How can a binder grip a surface where exposed strand backbone, small side chains and a pair of tyrosines lie among charged groups? It has to cover the nonpolar parts while compensating any polar group it cuts off from water. The target here is a Methanohalobium nucleic acid binding OB-fold protein of the tRNA/helicase type, possibly a single domain of it, and the binder is a nanobody. Every structure and outcome below is computed, and none is measured in an assay.

Target sequence: MAFSLALISYSLFSIDDESGYVVGNVTAVNEKGDKFAVTIEDAEGYYEDEIGNQAGFGVENFTIVETEIVMGKKLKVTYTEIDGKVSAIRIEKYGN

Starting nanobody: QVQLVETGGGLVQAGGSLRLSCAASGSTISSYDIGWFRQAPGKEREFVATIESVFGITYYADSVKGRFTISRDNGKNMVYLQMHSLKPEDTAIYYCAADDGFGYRLPGAYDYWGQGTQVTVSS

A model of the two together, with the target as the first chain:
Amino acid sequence: MAFSLALISYSLFSIDDESGYVVGNVTAVNEKGDKFAVTIEDAEGYYEDEIGNQAGFGVENFTIVETEIVMGKKLKVTYTEIDGKVSAIRIEKYGN
Amino acid sequence: QVQLVETGGGLVQAGGSLRLSCAASGSTISSYDIGWFRQAPGKEREFVATIESVFGITYYADSVKGRFTISRDNGKNMVYLQMHSLKPEDTAIYYCAADDGFGYRLPGAYDYWGQGTQVTVSS
């Protein structure tokens, strides 16, 4: 059985390698609740030159969501880049 | 299956302005991130600007910030690149591209491309 060739490949490739993070307050959530935007307060990696701008993210099946994504909440969004696309891998409350 | 056609390119003197248009057909543009890229002879295709589909977030290459503005008109199925203060270094073929994911700056993230429109800025 090819039970976990995909799972083994995922683990072996470290596909969830961190490409960076964004810290900021949620400024938009779509009606379905699976996409949101934050105003960038701090960033490392892809968005590091975009402080003060917004960053948009989707919640994917593999995204570890550790906190509610609601207007005004300050989040840390950790993401990776796969095939030129930025994908959120962890969403957590920032601070306190 | 979106098809993209760029128009509005041409010859302009340094300091001048142009507006490029990207007309979409086959699908509504509202579900796509749209980017503008450019390629000068002998150079790799480079990112210019993008407008995100859901929230309308825009990103610009540093070389064009403050001079170029990307905008979208979903009712007309169009995206625009308004260019001001053009420099000879802006001379290139400009392409619009579409992606239905979360691609921003990398040409590899975009699945659909127009044929390009030439912009030539004389000194």
């Amino acid at each position: 059985m090819a039970f976990s060739l995909a799972l083994i490949s995922y683990s072996l490739f470290s596909i969830d390698d961190e490409s960076g993070y964004v810290v900021g307050n949620v400024t938009a959530v779509n009606e379905k609740g699976d996409k949101f935007a934050v105003t960038i307060e701090d960033a490392e990696g892809y968005y590091e030159d975009e402080i003060g701008n917004q960053a948009g993210f989707g919640v994917e099946n593999f995204t570890i969501v550790e906190t509610e994504i609601v207007m005004g909440k300050k989040l840390k969004v950790t993401y990776t880049e796969i095939d030129g696309k930025v994908s959120a891998i962890r969403i957590e409350k920032y601070g306190n | 299956q979106v098809q993209l056609v760029e128009t509005g390119g041409g010859l302009v003197q340094a300091g001048g302005s142009l507006r490029l248009s990207c007309a979409a057909s086959g699908s509504t543009i509202s579900s796509y991130d749209i980017g503008w890229f450019r390629q000068a002879p002998g150079k790799e295709r480079e990112f210019v600007a993008t407008i995100e589909s859901v929230f309308g977030i825009t990103y610009y290459a540093d070389s064009v910030k403050g001079r170029f503005t990307i905008s979208r008109d979903n009712g007309k199925n169009m995206v625009y690149l308004q260019m001001h203060s053009l420099k000879p270094e802006d001379t290139a073929i400009y392409y619009c591209a579409a992606d239905d994911g979360f691609g921003y700056r990398l040409p590899g993230a975009y699945d659909y491309w127009g044929q390009g429109t030439q912009v030539t800025v004389s000194s």

Residues are numbered sequentially along each chain, not by an antibody scheme. The nanobody meets the target mainly through its CDR2 and CDR3 loops. Each design is made from, and compared with, the current lead, which at first is the starting sequence.

Problem: In CDR3, Phe102 rests on the target's Lys35, Phe57 and Gly58, while Gly103 grazes target Gly84. Is the F102L, G103Y design predicted to bind worse than the current lead?

Solution: Yes, worse. Leu102 only brushes target Phe57, and Tyr103 scarcely reaches target Tyr46 and Gly84. Binder Arg105 also loses its backbone hydrogen bond to target Tyr46. Lost packing is a likely cause, though the two mutations cannot be judged separately.

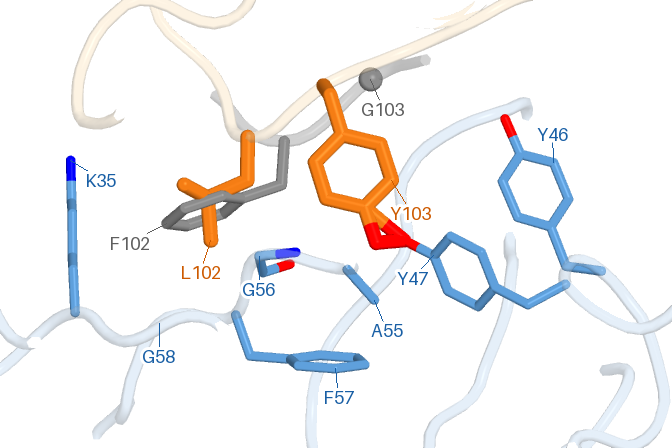
F102L and G103Y near target Lys35, Tyr46 and Phe57, with old side chains gray, new ones orange and target residues blue. Each close-up shows one of several predicted models, with close polar atoms joined by dashes; the text counts only contacts that most of the models share.

Problem: Leu106 in CDR3 lies against target Gly84. Is the predicted effect of L106Y on affinity positive, negative or null?

Solution: Strongly negative. No reliable pose emerges. Packing against glycine brings a side chain close to the backbone, so there may be no room for a long, rigid phenol.

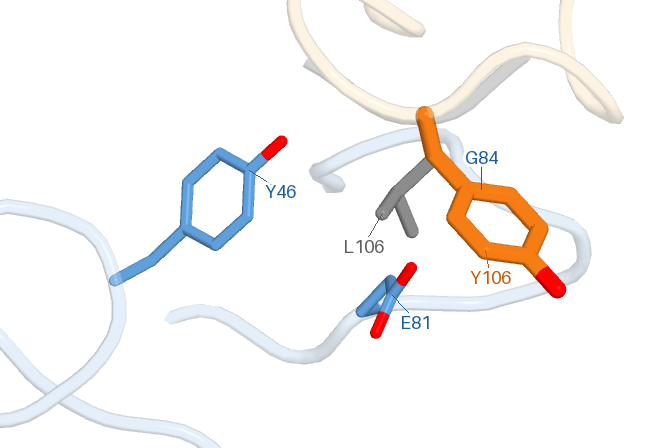
L106Y laid onto the earlier pose, beside target Tyr46, Glu81 and Gly84.

Problem: Phe55 in CDR2 nestles among target Ala28, Val29, Asn30, Lys35, Phe36 and Ala37. Should F55Y go into the affinity-maturation round?

Solution: No; it is predicted to undermine binding severely, and the complex cannot be modelled with confidence. Tyrosine adds just a hydroxyl, which suggests that this patch lacks either space or a hydrogen-bond partner at the ring's tip.

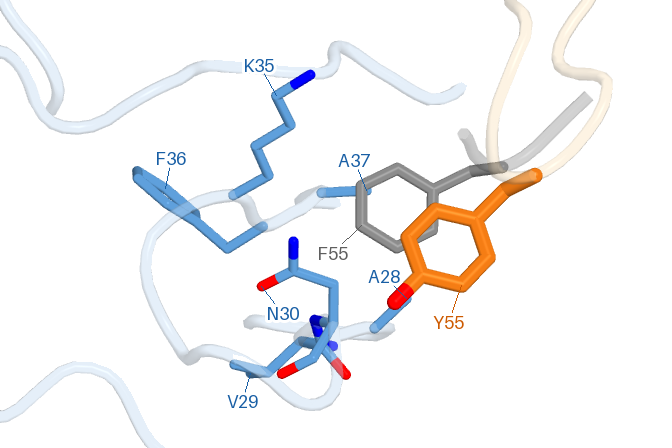
F55Y overlaid on the earlier pose, among target Ala28, Val29, Asn30 and Ala37.

Problem: F102W enlarges the binder ring that covers target Lys35, Phe57 and Gly58. Is this design expected to bind worse than the current lead?

Solution: Yes, worse. Trp102 keeps target Lys35 and Phe57 but trades Gly58 for Gly56. The indole may sit less comfortably on the strand, although such similar contacts explain little.

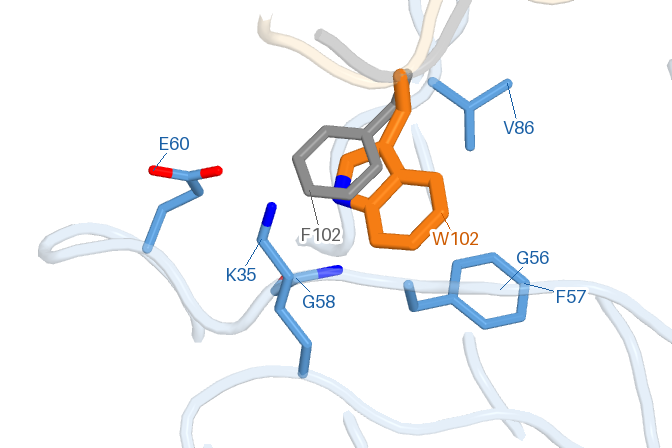
F102W with target Lys35, Gly56, Phe57 and Gly58.

Problem: Val54 in CDR2 leans on target Lys35. Is the computed effect of V54I on affinity positive, negative or null?

Solution: Negative, by a wide margin. Ile54 still meets that lysine, but binder Ile57, Thr58 and Tyr59 lose contacts with target Ala55, Asn53 and Glu50, respectively. One extra carbon apparently disturbs how the rest of the loop sits.

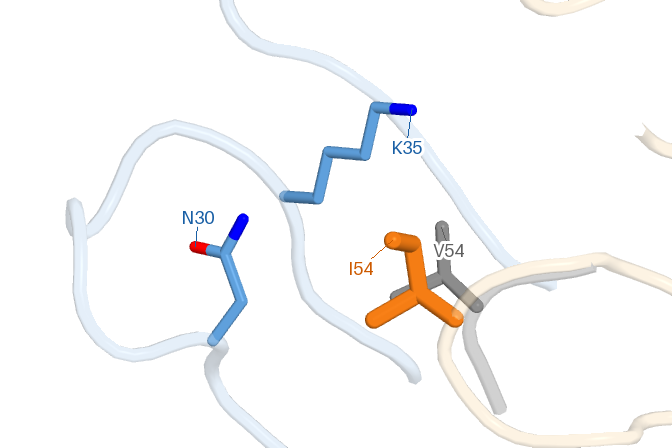
V54I beside target Asn30 and Lys35.

Problem: Binder Gly103 skims target Gly84, while Tyr104 packs against target Tyr46, Tyr47 and Val86 and hydrogen-bonds to the backbone of Gly56. Should G103W with Y104K be carried forward?

Solution: No; the pair is predicted to weaken binding. Trp103 reaches target Val86, but Lys104 makes only glancing contacts, and several CDR2 contacts disappear. A flexible, charged chain is probably a poor substitute for a ring here, though either mutation could contribute.

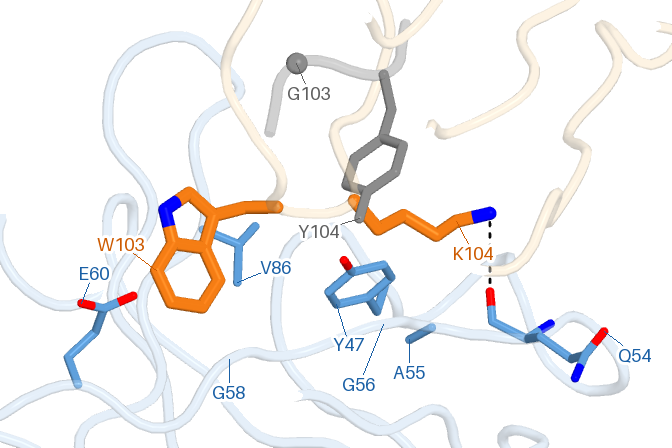
G103W and Y104K near target Tyr47, Gly56 and Val86, with the old binder laid onto the new pose.

Problem: Binder Arg105 forms a salt bridge with target Glu50 and meets target Tyr46 through packing and a backbone hydrogen bond. Its neighbor Leu106 touches target Gly84. Is the R105E, L106K design predicted to bind worse than the current lead?

Solution: Yes, far worse, and its placement is uncertain. Plausibly the new glutamate repels target Glu50, while the lysine brings charge to a nonpolar contact.

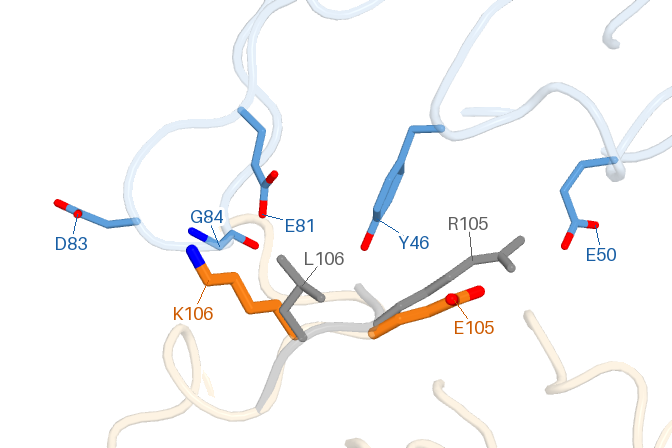
R105E and L106K laid onto the earlier pose, near target Tyr46, Glu50 and Gly84.

Problem: Neither Ser31 in CDR1 nor Pro107 in CDR3 touches the target consistently. Is the modelled effect of S31D with P107D on affinity positive, negative or null?

Solution: Positive, and this design becomes the current lead. Asp31 makes no lasting contact, Asp107 settles against target Gly84, and binder framework residue Lys65 gains a salt bridge to target Glu50. Binder Arg105 leaves target Tyr46. Removing proline may let CDR3 rearrange, but neither mutation is tested alone.

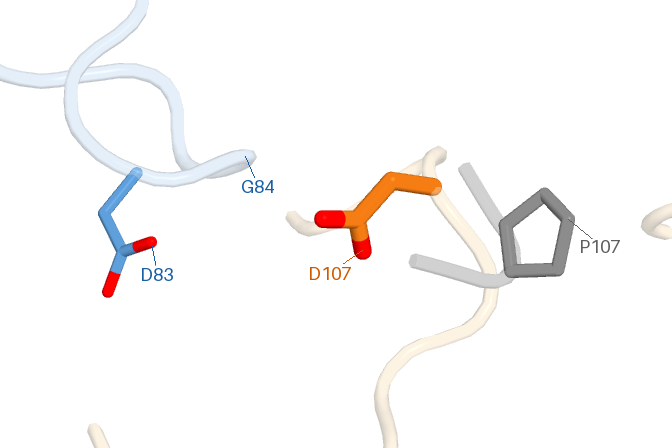
P107D beside target Asp83 and Gly84.

Problem: Binder Arg105 now hydrogen-bonds to the backbone of target Asp83 and lies against target Lys85. Binder Phe55 still occupies the patch around target Val29 and Ala37. Should F55Y with R105Q go into affinity maturation?

Solution: No; predicted binding falls sharply, with no dependable pose. F55Y does the same by itself in the starting design, so it may suffice as an explanation, and we learn little about glutamine.

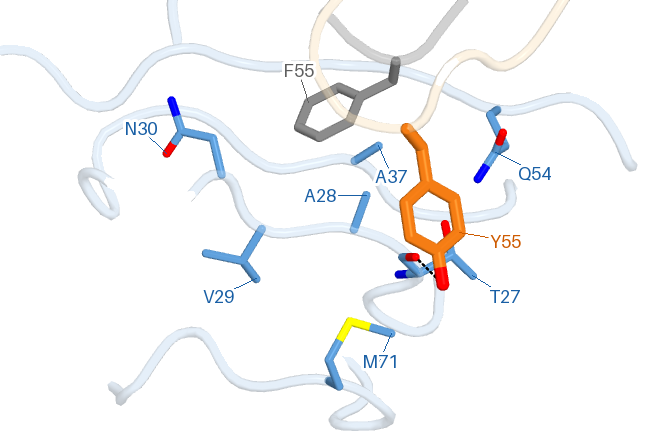
F55Y with target Ala28, Val29, Asn30 and Ala37.

Problem: Tyr59 in CDR2 rests on target Tyr47 and hydrogen-bonds to the backbone of target Gln54. Is the Y59N design expected to bind worse than the current lead?

Solution: Yes, much worse. No trustworthy complex is found. Asparagine can form hydrogen bonds, but it is probably too short to make this one, and it has no ring to pack.

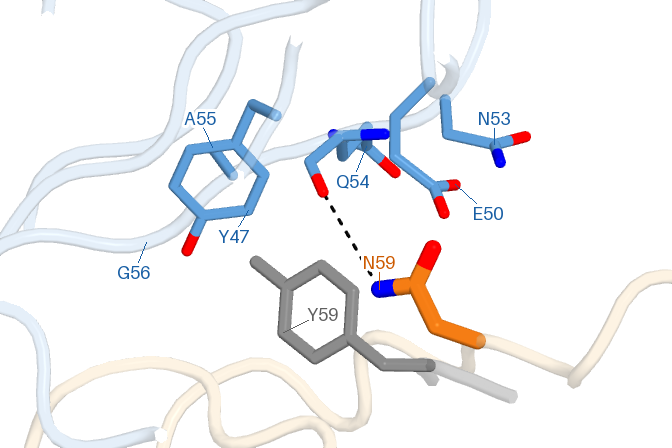
Y59N near target Tyr47, Glu50 and Gln54.

Problem: Binder Arg105 bonds to the backbone of target Asp83 while holding its positive charge close to target Lys85. Is the predicted effect of R105K on affinity positive, negative or null?

Solution: Positive, so R105K joins S31D and P107D in the current lead. Lys105 still packs against target Lys85, but both the hydrogen bond and the close approach of like charges are gone. Easing that repulsion may be worth more than the bond.

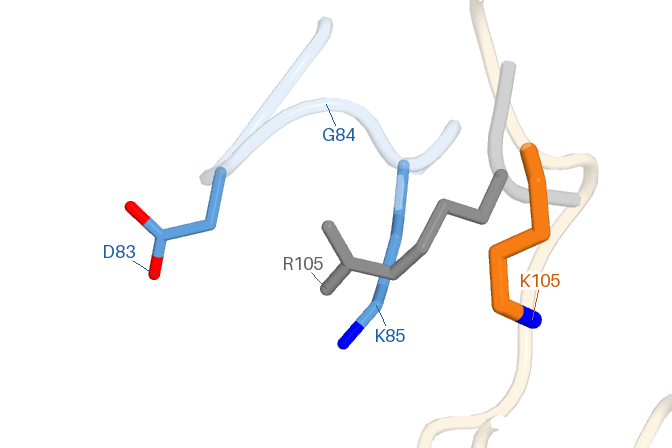
R105K with target Asp83, Gly84 and Lys85.

Problem: Gly101 in CDR3 makes only faint contact with target Lys85. Should G101L be added to the current lead?

Solution: No; it is computed to impair binding. Leu101 does pack against that lysine, so the contacts do not explain the loss.

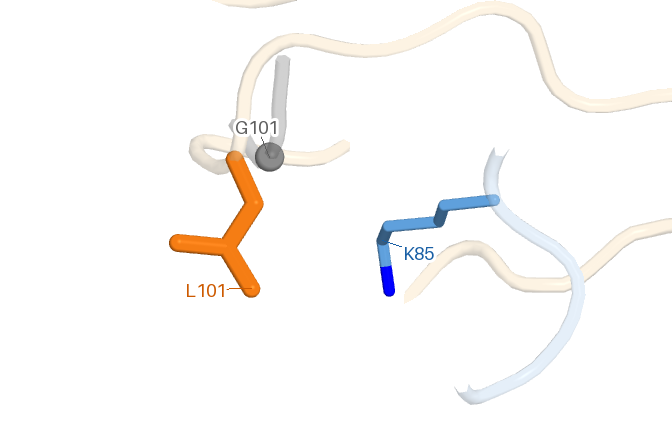
G101L beside target Lys85.

Problem: Binder Leu106 now touches target Tyr46, Glu81 and Gly84, and shares a backbone hydrogen bond with that glycine. Binder Phe55 remains in its patch around target Val29. Is the F55Y, L106F design predicted to bind worse than the current lead?

Solution: Yes, far worse, with no convincing binding mode. The hydroxyl at position 55 is again a suspect. A ring at 106 may add crowding, but this pair cannot establish that.

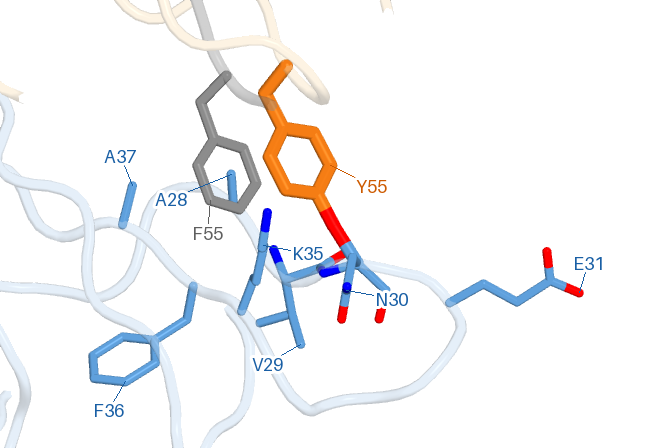
F55Y among target Val29, Asn30, Lys35 and Ala37.

Problem: Binder Phe102 covers target Lys35 and Gly56 through Gly58. Binder Tyr104 packs against target Tyr46, Tyr47 and Val86, pairing backbones with the valine. Is the computed effect of F102L with Y104F on affinity positive, negative or null?

Solution: Heavily negative, and the pose shifts. Leu102 meets target Lys35 and Glu60, while Phe104 keeps only the backbone bond. Binder Glu52 gains a salt bridge to target Lys35, but binder Asp99 loses its own to target Lys85. The original aromatic pair probably helps hold CDR3 in register.

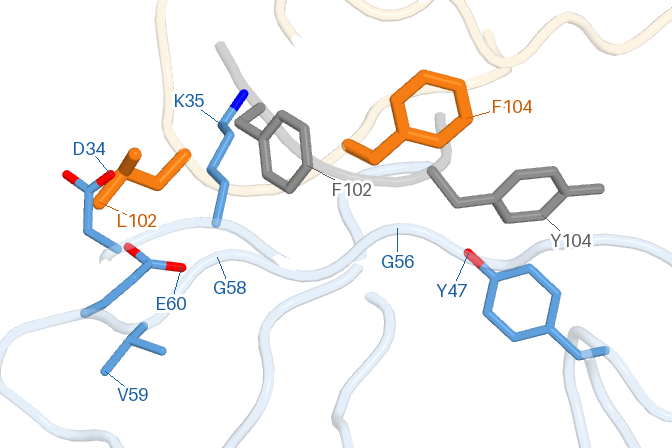
F102L and Y104F near target Lys35, Tyr47, Gly56 and Glu60.

Problem: In the current lead, Asp99 of CDR3 forms a salt bridge with target Lys85. Should D99W go into the affinity-maturation round?

Solution: No; it is predicted to weaken binding. Trp99 packs against the lysine, and binder Lys105 switches to a salt bridge with target Glu50. Binder Tyr104 and Leu106 lose their backbone bonds to the target. The new contacts apparently fail to repay these losses.

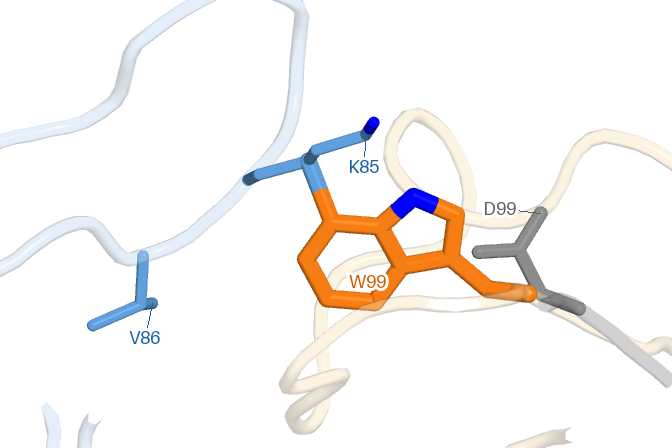
D99W beside target Lys85 and Val86.

Problem: Glu52 in CDR2 has no persistent target contact, and binder Gly101 just grazes target Lys85. Is the E52D, G101L design expected to bind worse than the current lead?

Solution: No, it is predicted to bind better, and both mutations are kept. Leu101 packs against target Lys85, Asp52 makes no stable contact, and binder Phe102 lets go of target Gly58. Since G101L alone sets the same lead back, E52D makes the difference when leucine is present. The contacts do not show why, and E52D alone is untested.

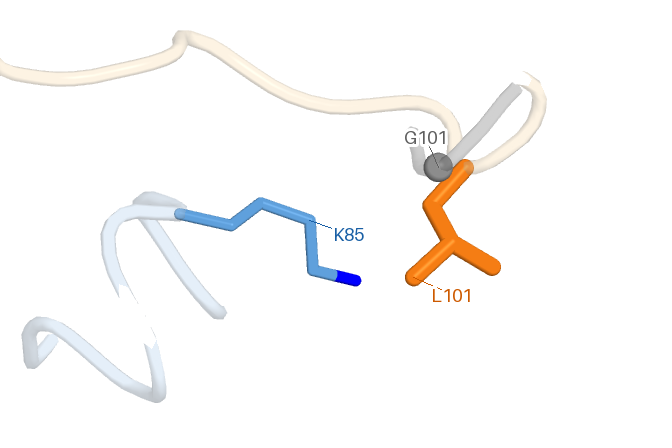
G101L with target Lys85.

This design is the best overall. It carries S31D, E52D, G101L, R105K and P107D, has a confidently modelled interface, and is predicted to bind far better than the starting nanobody.

Final sequence: QVQLVETGGGLVQAGGSLRLSCAASGSTISDYDIGWFRQAPGKEREFVATIDSVFGITYYADSVKGRFTISRDNGKNMVYLQMHSLKPEDTAIYYCAADDLFGYKLDGAYDYWGQGTQVTVSS

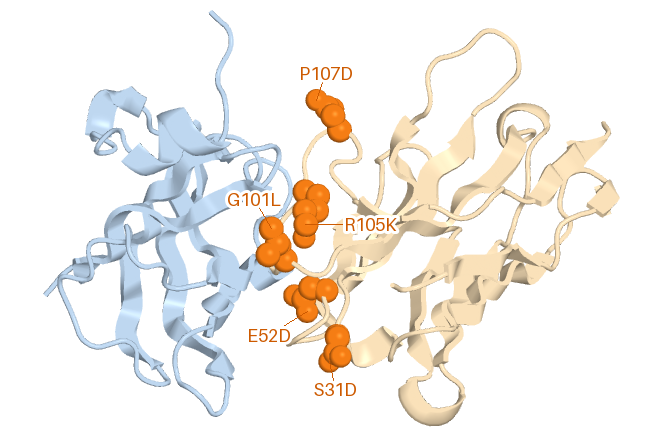
The final complex, with the target pale blue, the binder pale orange and side chains that differ from the start as orange spheres.

What, then, does this target want? In CDR2, the predictions favor phenylalanine at 55 for the patch around target Val29 and Ala37, a compact valine at 54, and tyrosine at 59 to reach both target Tyr47 and the Gln54 backbone. In CDR3, they favor Phe102 across the strand at target Phe57, with Tyr104 and Leu106 packing near target Tyr46 and pairing backbones with target Val86 and Gly84.

Around this core, the predictions prefer lysine to arginine at 105, aspartates at 31 and 107 taken together, and leucine at 101 when Asp52 accompanies it. They argue against a hydroxyl at 55, extra bulk at 54, 102 or 106, tryptophan in place of Asp99, and designs that give up the aromatic rings at 59, 102 or 104.